The target is a cupin domain protein from Blastopirellula: MDIFNLDEVPAFTTKDSSEIRELLSHRNSAIRQQSLAEARIPIGRQTIAHYHKKTEEIYYITQGTAEMKIDGEVQSVTVGDAIAIPPGATHQITNTGAVELRLLCCCAPPYEDHDTVLLED

The starting binder is a 122-residue nanobody: QVQLAESGGGLVQAGGSLRLSCAASGRDYTAAAMGWFRQAPGKERDFVAGIDIFNGDTYYADSVKGRFTITRDNYKNTLYLQMDSLKPEDTAVYYCKGAFKSRRRSSALDVWGQGTLVTVSS

The two are predicted to dock like this:
Amino acid sequence: MDIFNLDEVPAFTTKDSSEIRELLSHRNSAIRQQSLAEARIPIGRQTIAHYHKKTEEIYYITQGTAEMKIDGEVQSVTVGDAIAIPPGATHQITNTGAVELRLLCCCAPPYEDHDTVLLED
Amino acid sequence: QVQLAESGGGLVQAGGSLRLSCAASGRDYTAAAMGWFRQAPGKERDFVAGIDIFNGDTYYADSVKGRFTITRDNYKNTLYLQMDSLKPEDTAVYYCKGAFKSRRRSSALDVWGQGTLVTVSS
């Protein structure tokens, strides 16, 4: 049985100071068609704007409040919100709140770096 | 709808203390996180301190760590900012901000207070 706890999974710190923890994927379990990670974004910071070529993504907010931008549309989100991100949709989330932003990222097909196109210049 | 009301601002000498209060009122909303921001003359609104309502974790800007303390009174639904060892650079309008969930809406409601002026004289 493949069971992983957030406290046992190594975090990777990105250029935008967010921390990513891959909880379940084809890399560490029997799961093949999706992946699950946690992202943490510091106060006043944002992810790099990007899109996925084939992967659809769900963000589920577990802590804090943020501004979610998808293809130019902007909405405020907070704990308990689920956000659908279709393939090809450019998205960026900004921590606009007063606490660390935490969210789960579900990807299907699984997250892959080569499927991700960053729009940072 | 949710309303936030700040109080406790004023004029204080450097090295002095103030306590800001932020009272939240309204129904059909649940708070997720609350915090304080400030806007100095000619500057953008900056983060000061925050508290997560569910786990109680606190967050501070580096410029105020060790001098400011954020607390919340769950019974009174009131957020506090204790400001000690005040400096002239702390002079700003201080805003309370809350993120609230509505039972009737799918999206979060960001609420700001009207602001309270803090002036720290040298």
């Amino acid at each position: 049985m493949d069971i992983f706890n957030l406290d046992e999974v190594p975090a990777f710190t990105t250029k935008d100071s967010s921390e990513i923890r891959e909880l379940l994927s084809h890399r560490n379990s029997a799961i093949r068609q999706q992946s699950l990670a946690e992202a943490r974004i510091p106060i006043g910071r944002q992810t790099i704007a990007h899109y996925h070529k084939k992967t659809e993504e769900i963000y589920y907010i577990t802590q804090g409040t943020a501004e979610m931008k998808i293809d130019g549309e902007v909405q405020s989100v907070t704990v308990g919100d689920a956000i659908a991100i279709p393939p090809g949709a450019t998205h960026q989330i900004t921590n606009t709140g007063a606490v660390e932003l935490r969210l789960l990222c579900c990807c299907a097909p699984p997250y892959e770096d080569h499927d991700t196109v960053l729009l940072e210049d | 709808q949710v309303q936030l009301a700040e109080s406790g601002g004023g004029l204080v000498q450097a090295g002095g203390s103030l306590r800001l209060s932020c009272a939240a009122s309204g129904r059909d909303y649940t708070a997720a996180a609350m915090g304080w921001f400030r806007q100095a003359p000619g500057k953008e609104r900056d983060f000061v301190a925050g508290i997560d309502i569910f786990n109680g974790d606190t967050y501070y800007a580096d410029s105020v760590k060790g001098r400011f303390t954020i607390t919340r009174d769950n019974y009174k639904n009131t957020l506090y900012l204790q400001m000690d060892s005040l400096k002239p650079e702390d002079t700003a309008v201080y805003y309370c901000k809350g993120a609230f969930k509505s039972r009737r809406r799918s999206s979060a409601l960001d609420v700001w207070g009207q602001g309270t002026l803090v002036t720290v004289s040298s």

The site spans target strand residues, including Q63, T65, S76 to T78 and D81, and loop residues, including I43, V79 and T96 to E100. The nanobody meets it with all three CDRs and with framework residues F37 and F47. Numbering runs sequentially along each chain, not by an antibody scheme. All structures and outcomes here come from computation, and none has been measured in an experiment. Each round alters the baseline, the best design so far.

Would Y59G, in CDR2, make the binder better? Probably not; it looks far worse. The binder's Y59 lies against target I43, V99 and E100 and hydrogen-bonds to target Q63. Glycine has no side chain to do either job, and the variant cannot be placed reliably on the target. The starting design remains the baseline.

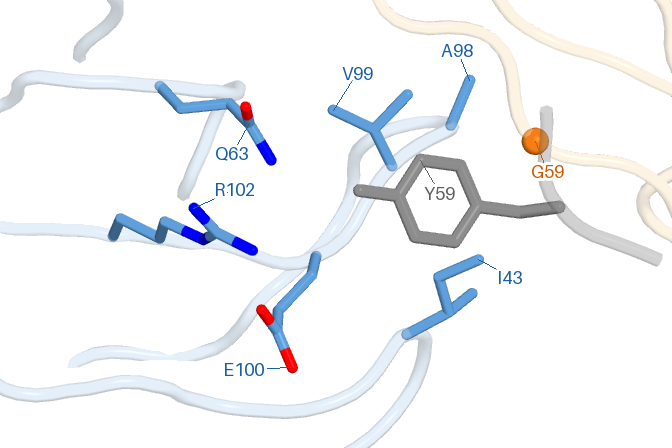
Y59G beside target I43, Q63, V99 and E100, with the old side chain gray, the new one orange and target residues blue. Only one of the repeated predictions is pictured each time, with dashes for its possible hydrogen bonds; the description keeps to bonds found in a majority of the models.

Is there any binding benefit from N55T in CDR2 together with A108Y in CDR3? None; the pair is predicted to be a severe liability. In the baseline, N55 hydrogen-bonds to target Q63, and A108 nestles against target S76, V77 and T78. The variant has no convincing bound arrangement. Threonine may fall short of Q63, or tyrosine may crowd the strand, but the two effects cannot be separated.

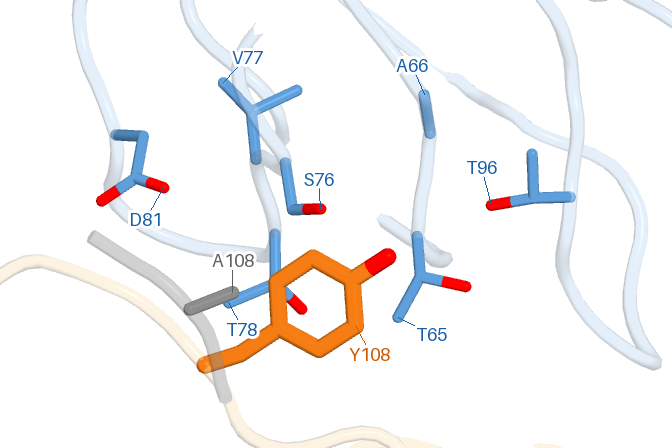
A108Y beside target S76, V77 and T78.

Does the variant with A33D, in CDR1, bind the target less well than the baseline? No, it is predicted to bind better. Alanine simply rests against target V99. Aspartate keeps that contact and adds hydrogen bonds to target T65 and the backbone of target A98, so its carboxylate probably satisfies polar groups that a methyl cannot. A33D joins the baseline.

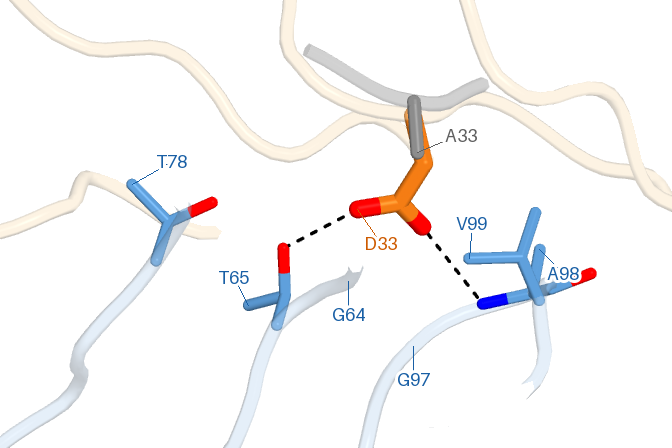
A33D among target T65, A98 and V99.

Suppose I51L in CDR2 with S106L in CDR3 is claimed to give a better binder than the baseline. Agree or disagree? Disagree; predicted binding is about equal. Before and after, binder position 51 only grazes target A98 and V99, and position 106 only grazes target D81. Both seem too peripheral for these substitutions to matter, and neither is kept.

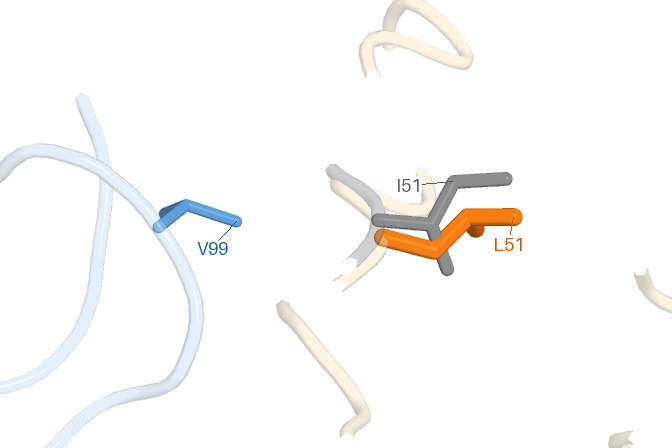
I51L near target V99.

What does D33Q do to complex formation with the target? Complex formation is predicted to be disfavored. Glutamine keeps the hydrogen bonds to target T65 and the A98 backbone, but leans on target G97 in place of V99, while binder F37 gains contact with A98. The longer side chain may fit less well, or the neutral amide may bond more weakly than a carboxylate. D33 stays.

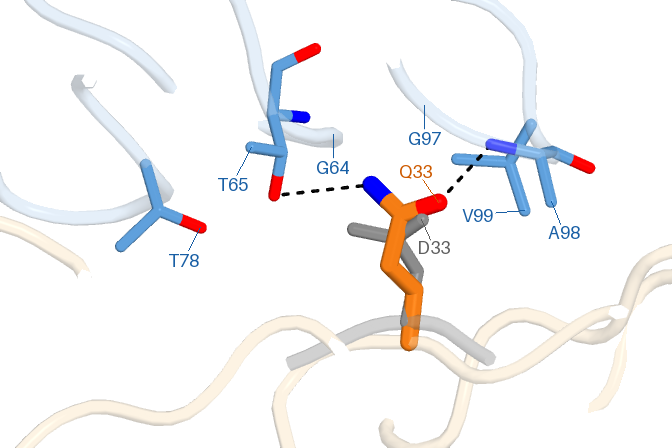
D33Q among target T65, G97, A98 and V99.

How does the D33T variant stack up against the baseline on binding? It is predicted to fall far behind. No dependable complex emerges to compare with aspartate's contacts at target T65, A98 and V99. Threonine branches close to the backbone, so it may lack aspartate's reach while fitting less easily than the original alanine. The baseline stands.

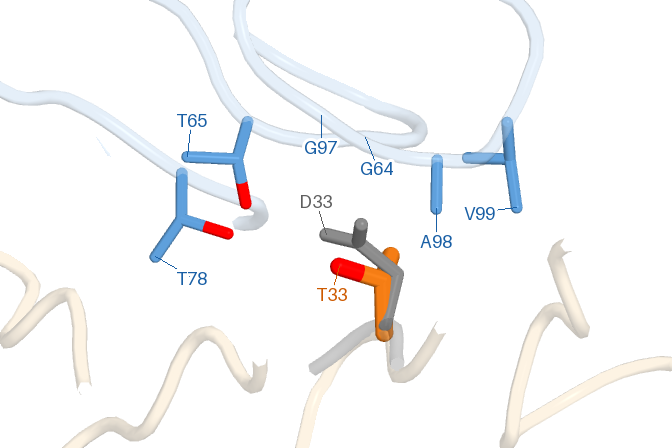
D33T near target G64, T65, A98 and V99.

Would G35A in CDR1 plus D52Y in CDR2 make the binder better? Probably not; it looks much worse. Binder G35 sits at the fringe of target A98, and binder D52 lies against target Q63. With both enlarged, the nanobody finds no credible position on the target. Crowding is plausible at either place, and both substitutions are dropped.

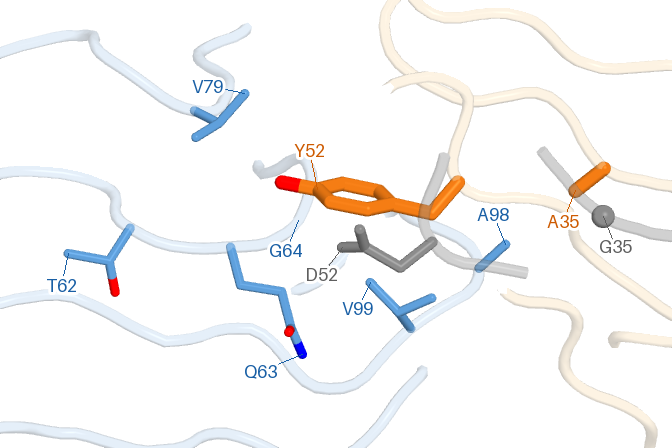
D52Y and G35A with target Q63, V79, A98 and V99.

Does Y59R bring any binding benefit? No, it is a large predicted liability, and the bound structure becomes uncertain. Arginine can donate hydrogen bonds, but its flexible, charged side chain is probably a poor replacement for a ring that covers target I43, V99 and E100 while holding a hydroxyl toward Q63. Y59 stays.

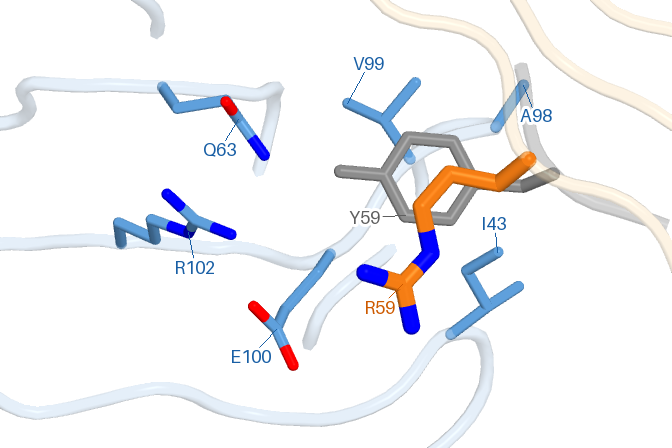
Y59R beside target I43, Q63, V99, E100 and R102.

Does the Y59I variant bind less well than the baseline? Yes, far less well by prediction, with no trustworthy placement on the target. Isoleucine is hydrophobic, which might suit target I43 and V99, but it is shorter than tyrosine and its side chain cannot hydrogen-bond to target Q63. Hydrophobicity alone appears insufficient, so the baseline keeps tyrosine.

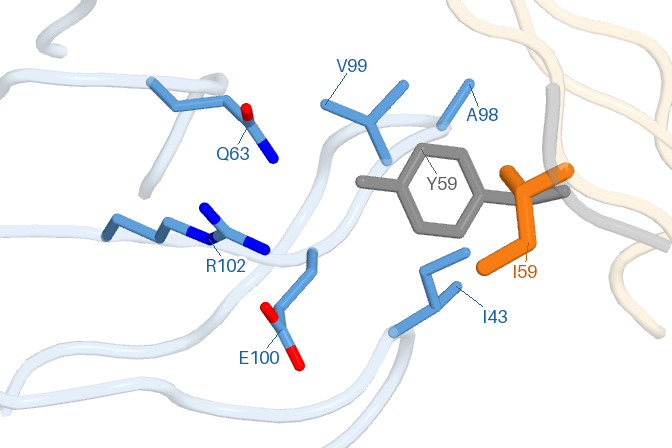
Y59I beside target I43, Q63, V99 and E100.

Consider the claim that D57E in CDR2 with K101R in CDR3 improves on the baseline. Agree or disagree? Agree; the variant is predicted to bind better. Binder D57 has no lasting contact with the target, whereas glutamate, one carbon longer, forms a salt bridge with target R102. At binder position 101, arginine preserves lysine's salt bridge to target D81 but loses its contact with target T78. The new charge pair is an appealing explanation, although neither substitution is tested alone. Both enter the baseline.

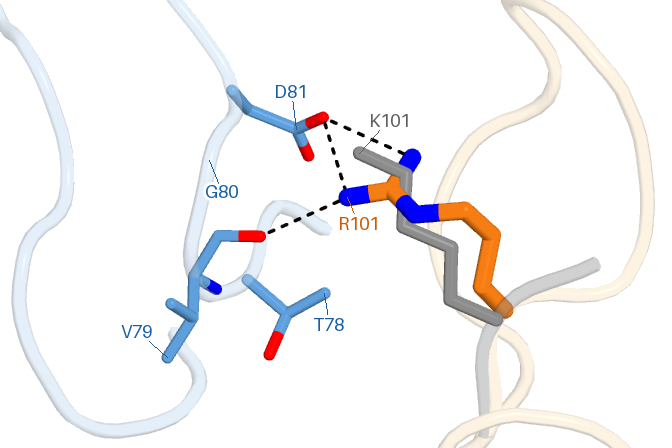
K101R beside target T78, V79, G80 and D81.

On this updated baseline, what outcome should be expected from D33T? Complex formation is predicted to be strongly disfavored. This time there is a structure to inspect: threonine touches target G64, but loses aspartate's hydrogen bonds to target T65 and the A98 backbone, along with the V99 contact. This supports the inference that a short hydroxyl side chain cannot stand in for the carboxylate. D33 is retained.

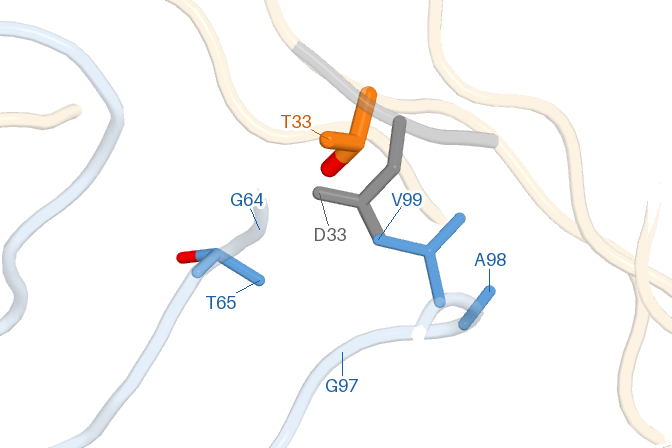
D33T with target G64, T65, A98 and V99.

How does a variant with D33W and D52S compare with the baseline on binding? It trails far behind in the prediction and has no well-defined binding mode. Tryptophan puts a large ring where aspartate bonds to target T65 and A98, and serine shortens the side chain lying against target Q63. Earlier rounds make position 33 the likelier cause, though this one cannot assign blame. Neither is kept.

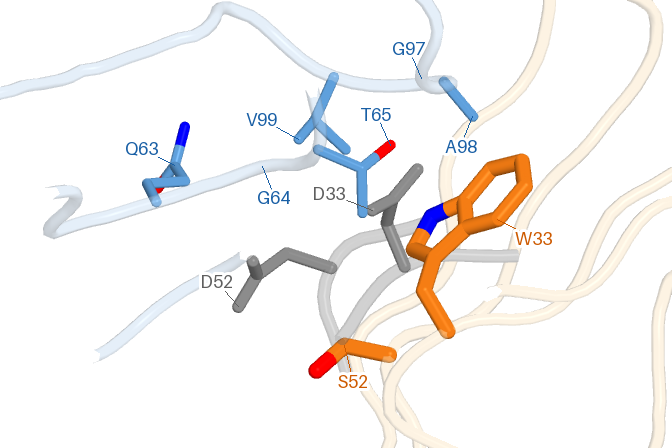
D33W and D52S with target Q63, T65, A98 and V99.

Would R101N make the binder better? Probably not; it looks worse. Asparagine makes contact with target T78 but gives up arginine's salt bridge to target D81. A long, positive side chain that reaches this acid seems to be worth more than touching T78, and R101 stays.

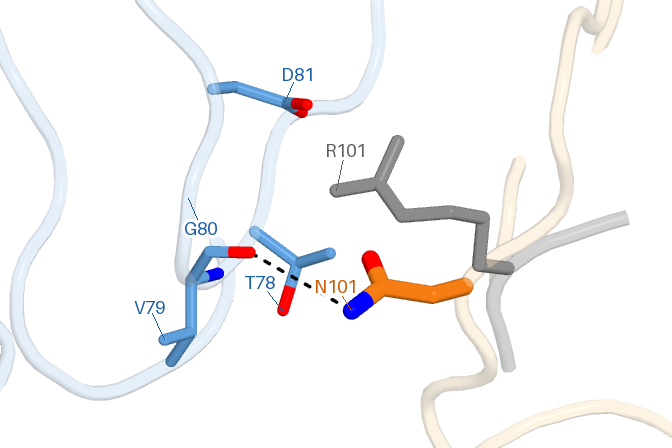
R101N beside target T78 and D81.

Is any binding benefit to be had from A99G, in the binder's CDR3? Yes, there is a predicted benefit. Alanine presses against target T65, whereas glycine hardly reaches it. The gains appear elsewhere: binder D33 now contacts target G64, binder R101 contacts target T78, and binder D110 hydrogen-bonds to target T96. Removing the methyl may give the loop room or flexibility to settle closer. A99G is carried forward.

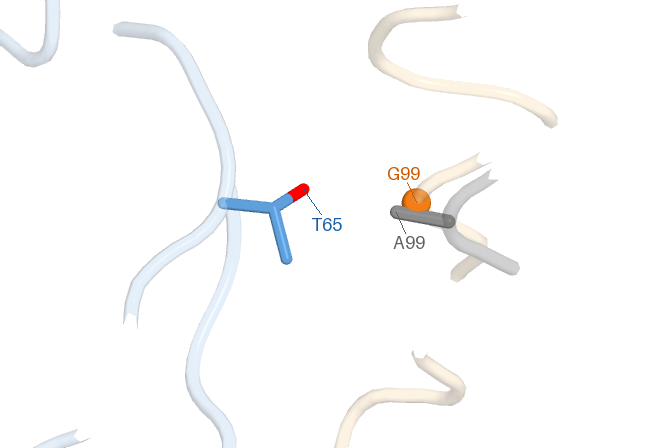
Binder A99G next to target T65.

Does the D52A variant bind less well than the baseline? No, it is predicted to bind about as well. Alanine keeps the contact with target Q63 and adds one with target V99, while binder A32 comes against target V79. The carboxylate at 52 thus seems dispensable, yet the added contacts bring no clear gain. The baseline keeps D52.

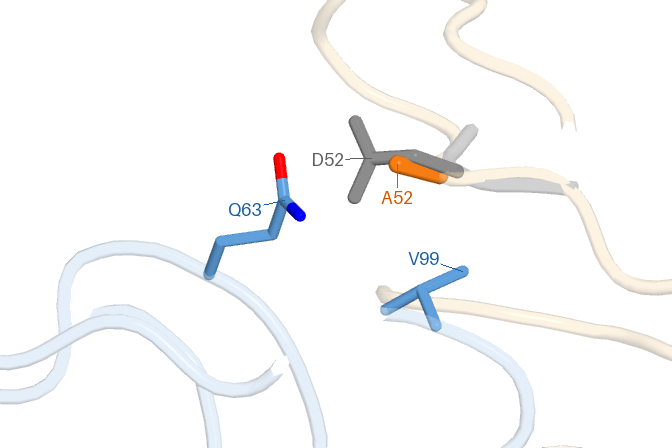
D52A beside target Q63 and V99.

Suppose D33L with N55Y is said to outdo the baseline. Agree or disagree? Disagree; predicted binding is far worse, and the complex cannot be modelled with confidence. Leucine resembles aspartate in shape, but its side chain cannot hydrogen-bond to target T65 or the A98 backbone. Tyrosine replaces the compact amide that bonds to target Q63. Either could be responsible, and both are discarded.

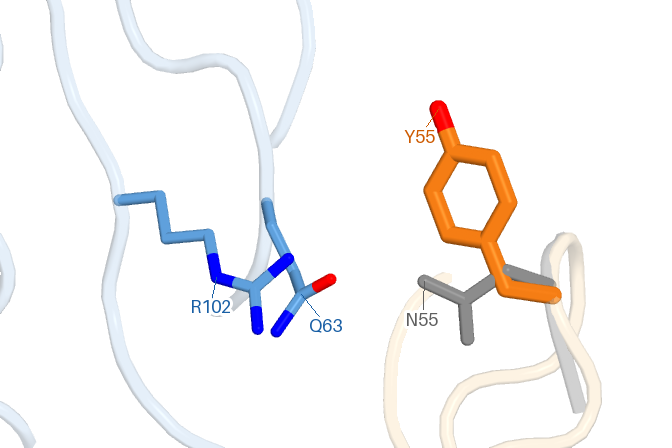
N55Y near target Q63 and R102, with the variant laid onto the earlier design's pose.

Where does the I51V variant stand against the baseline on binding? Roughly level, by prediction. Valine, like isoleucine, only brushes target A98 and V99, so losing one carbon changes little at the interface. The substitution is not kept.

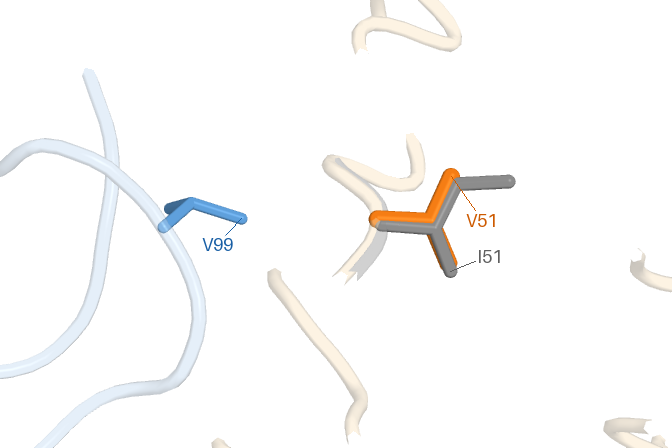
I51V near target V99.

The best design overall carries A33D, D57E, A99G and K101R. Its interface is modelled with confidence, and it is predicted to bind far better than the starting nanobody.

Its sequence is: QVQLAESGGGLVQAGGSLRLSCAASGRDYTAADMGWFRQAPGKERDFVAGIDIFNGETYYADSVKGRFTITRDNYKNTLYLQMDSLKPEDTAVYYCKGGFRSRRRSSALDVWGQGTLVTVSS

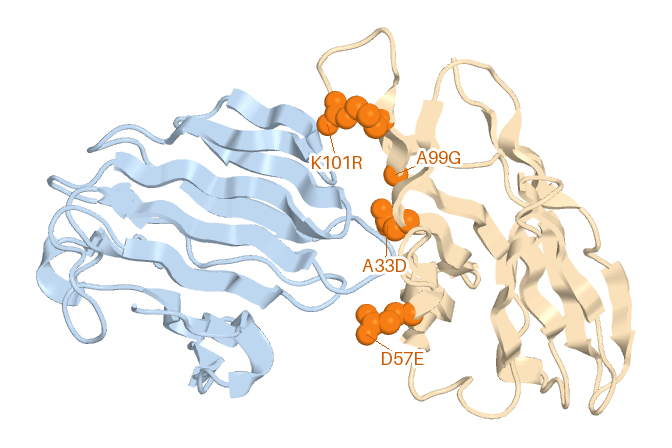
The whole final complex, with the target pale blue, the binder pale orange and the side chains that differ from the start as orange spheres.

Against this target, the predictions favor a binder anchored at positions 33 and 59. At 33, aspartate does best of the residues tried, hydrogen-bonding to target T65 and the A98 backbone while lying against G64 and V99. At 59, tyrosine combines a broad surface for target I43, V99 and E100 with a hydrogen bond to Q63.

Around these anchors, the predictions favor long side chains of complementary charge: arginine at 101 facing target D81, and glutamate at 57 facing target R102, although their gain is seen only as a pair. Glycine is preferred to alanine at binder position 99, apparently because it lets other residues engage. The modelled interface also draws on binder F47 against target I43 and A98, binder F54 against target V79, and binder K97 and D110 bonding to target T96, none of which is varied here.

The predictions argue against glycine, arginine or isoleucine at 59, threonine or glutamine at 33, and a short, neutral residue at 101. They also suggest keeping N55 for target Q63, keeping A108 small against the target strand, and avoiding bulky hydrophobic residues at 33 and 52, though that evidence comes only from paired substitutions. Binder positions 51 and 106, and alanine at 52, appear to offer latitude but no expected gain in binding.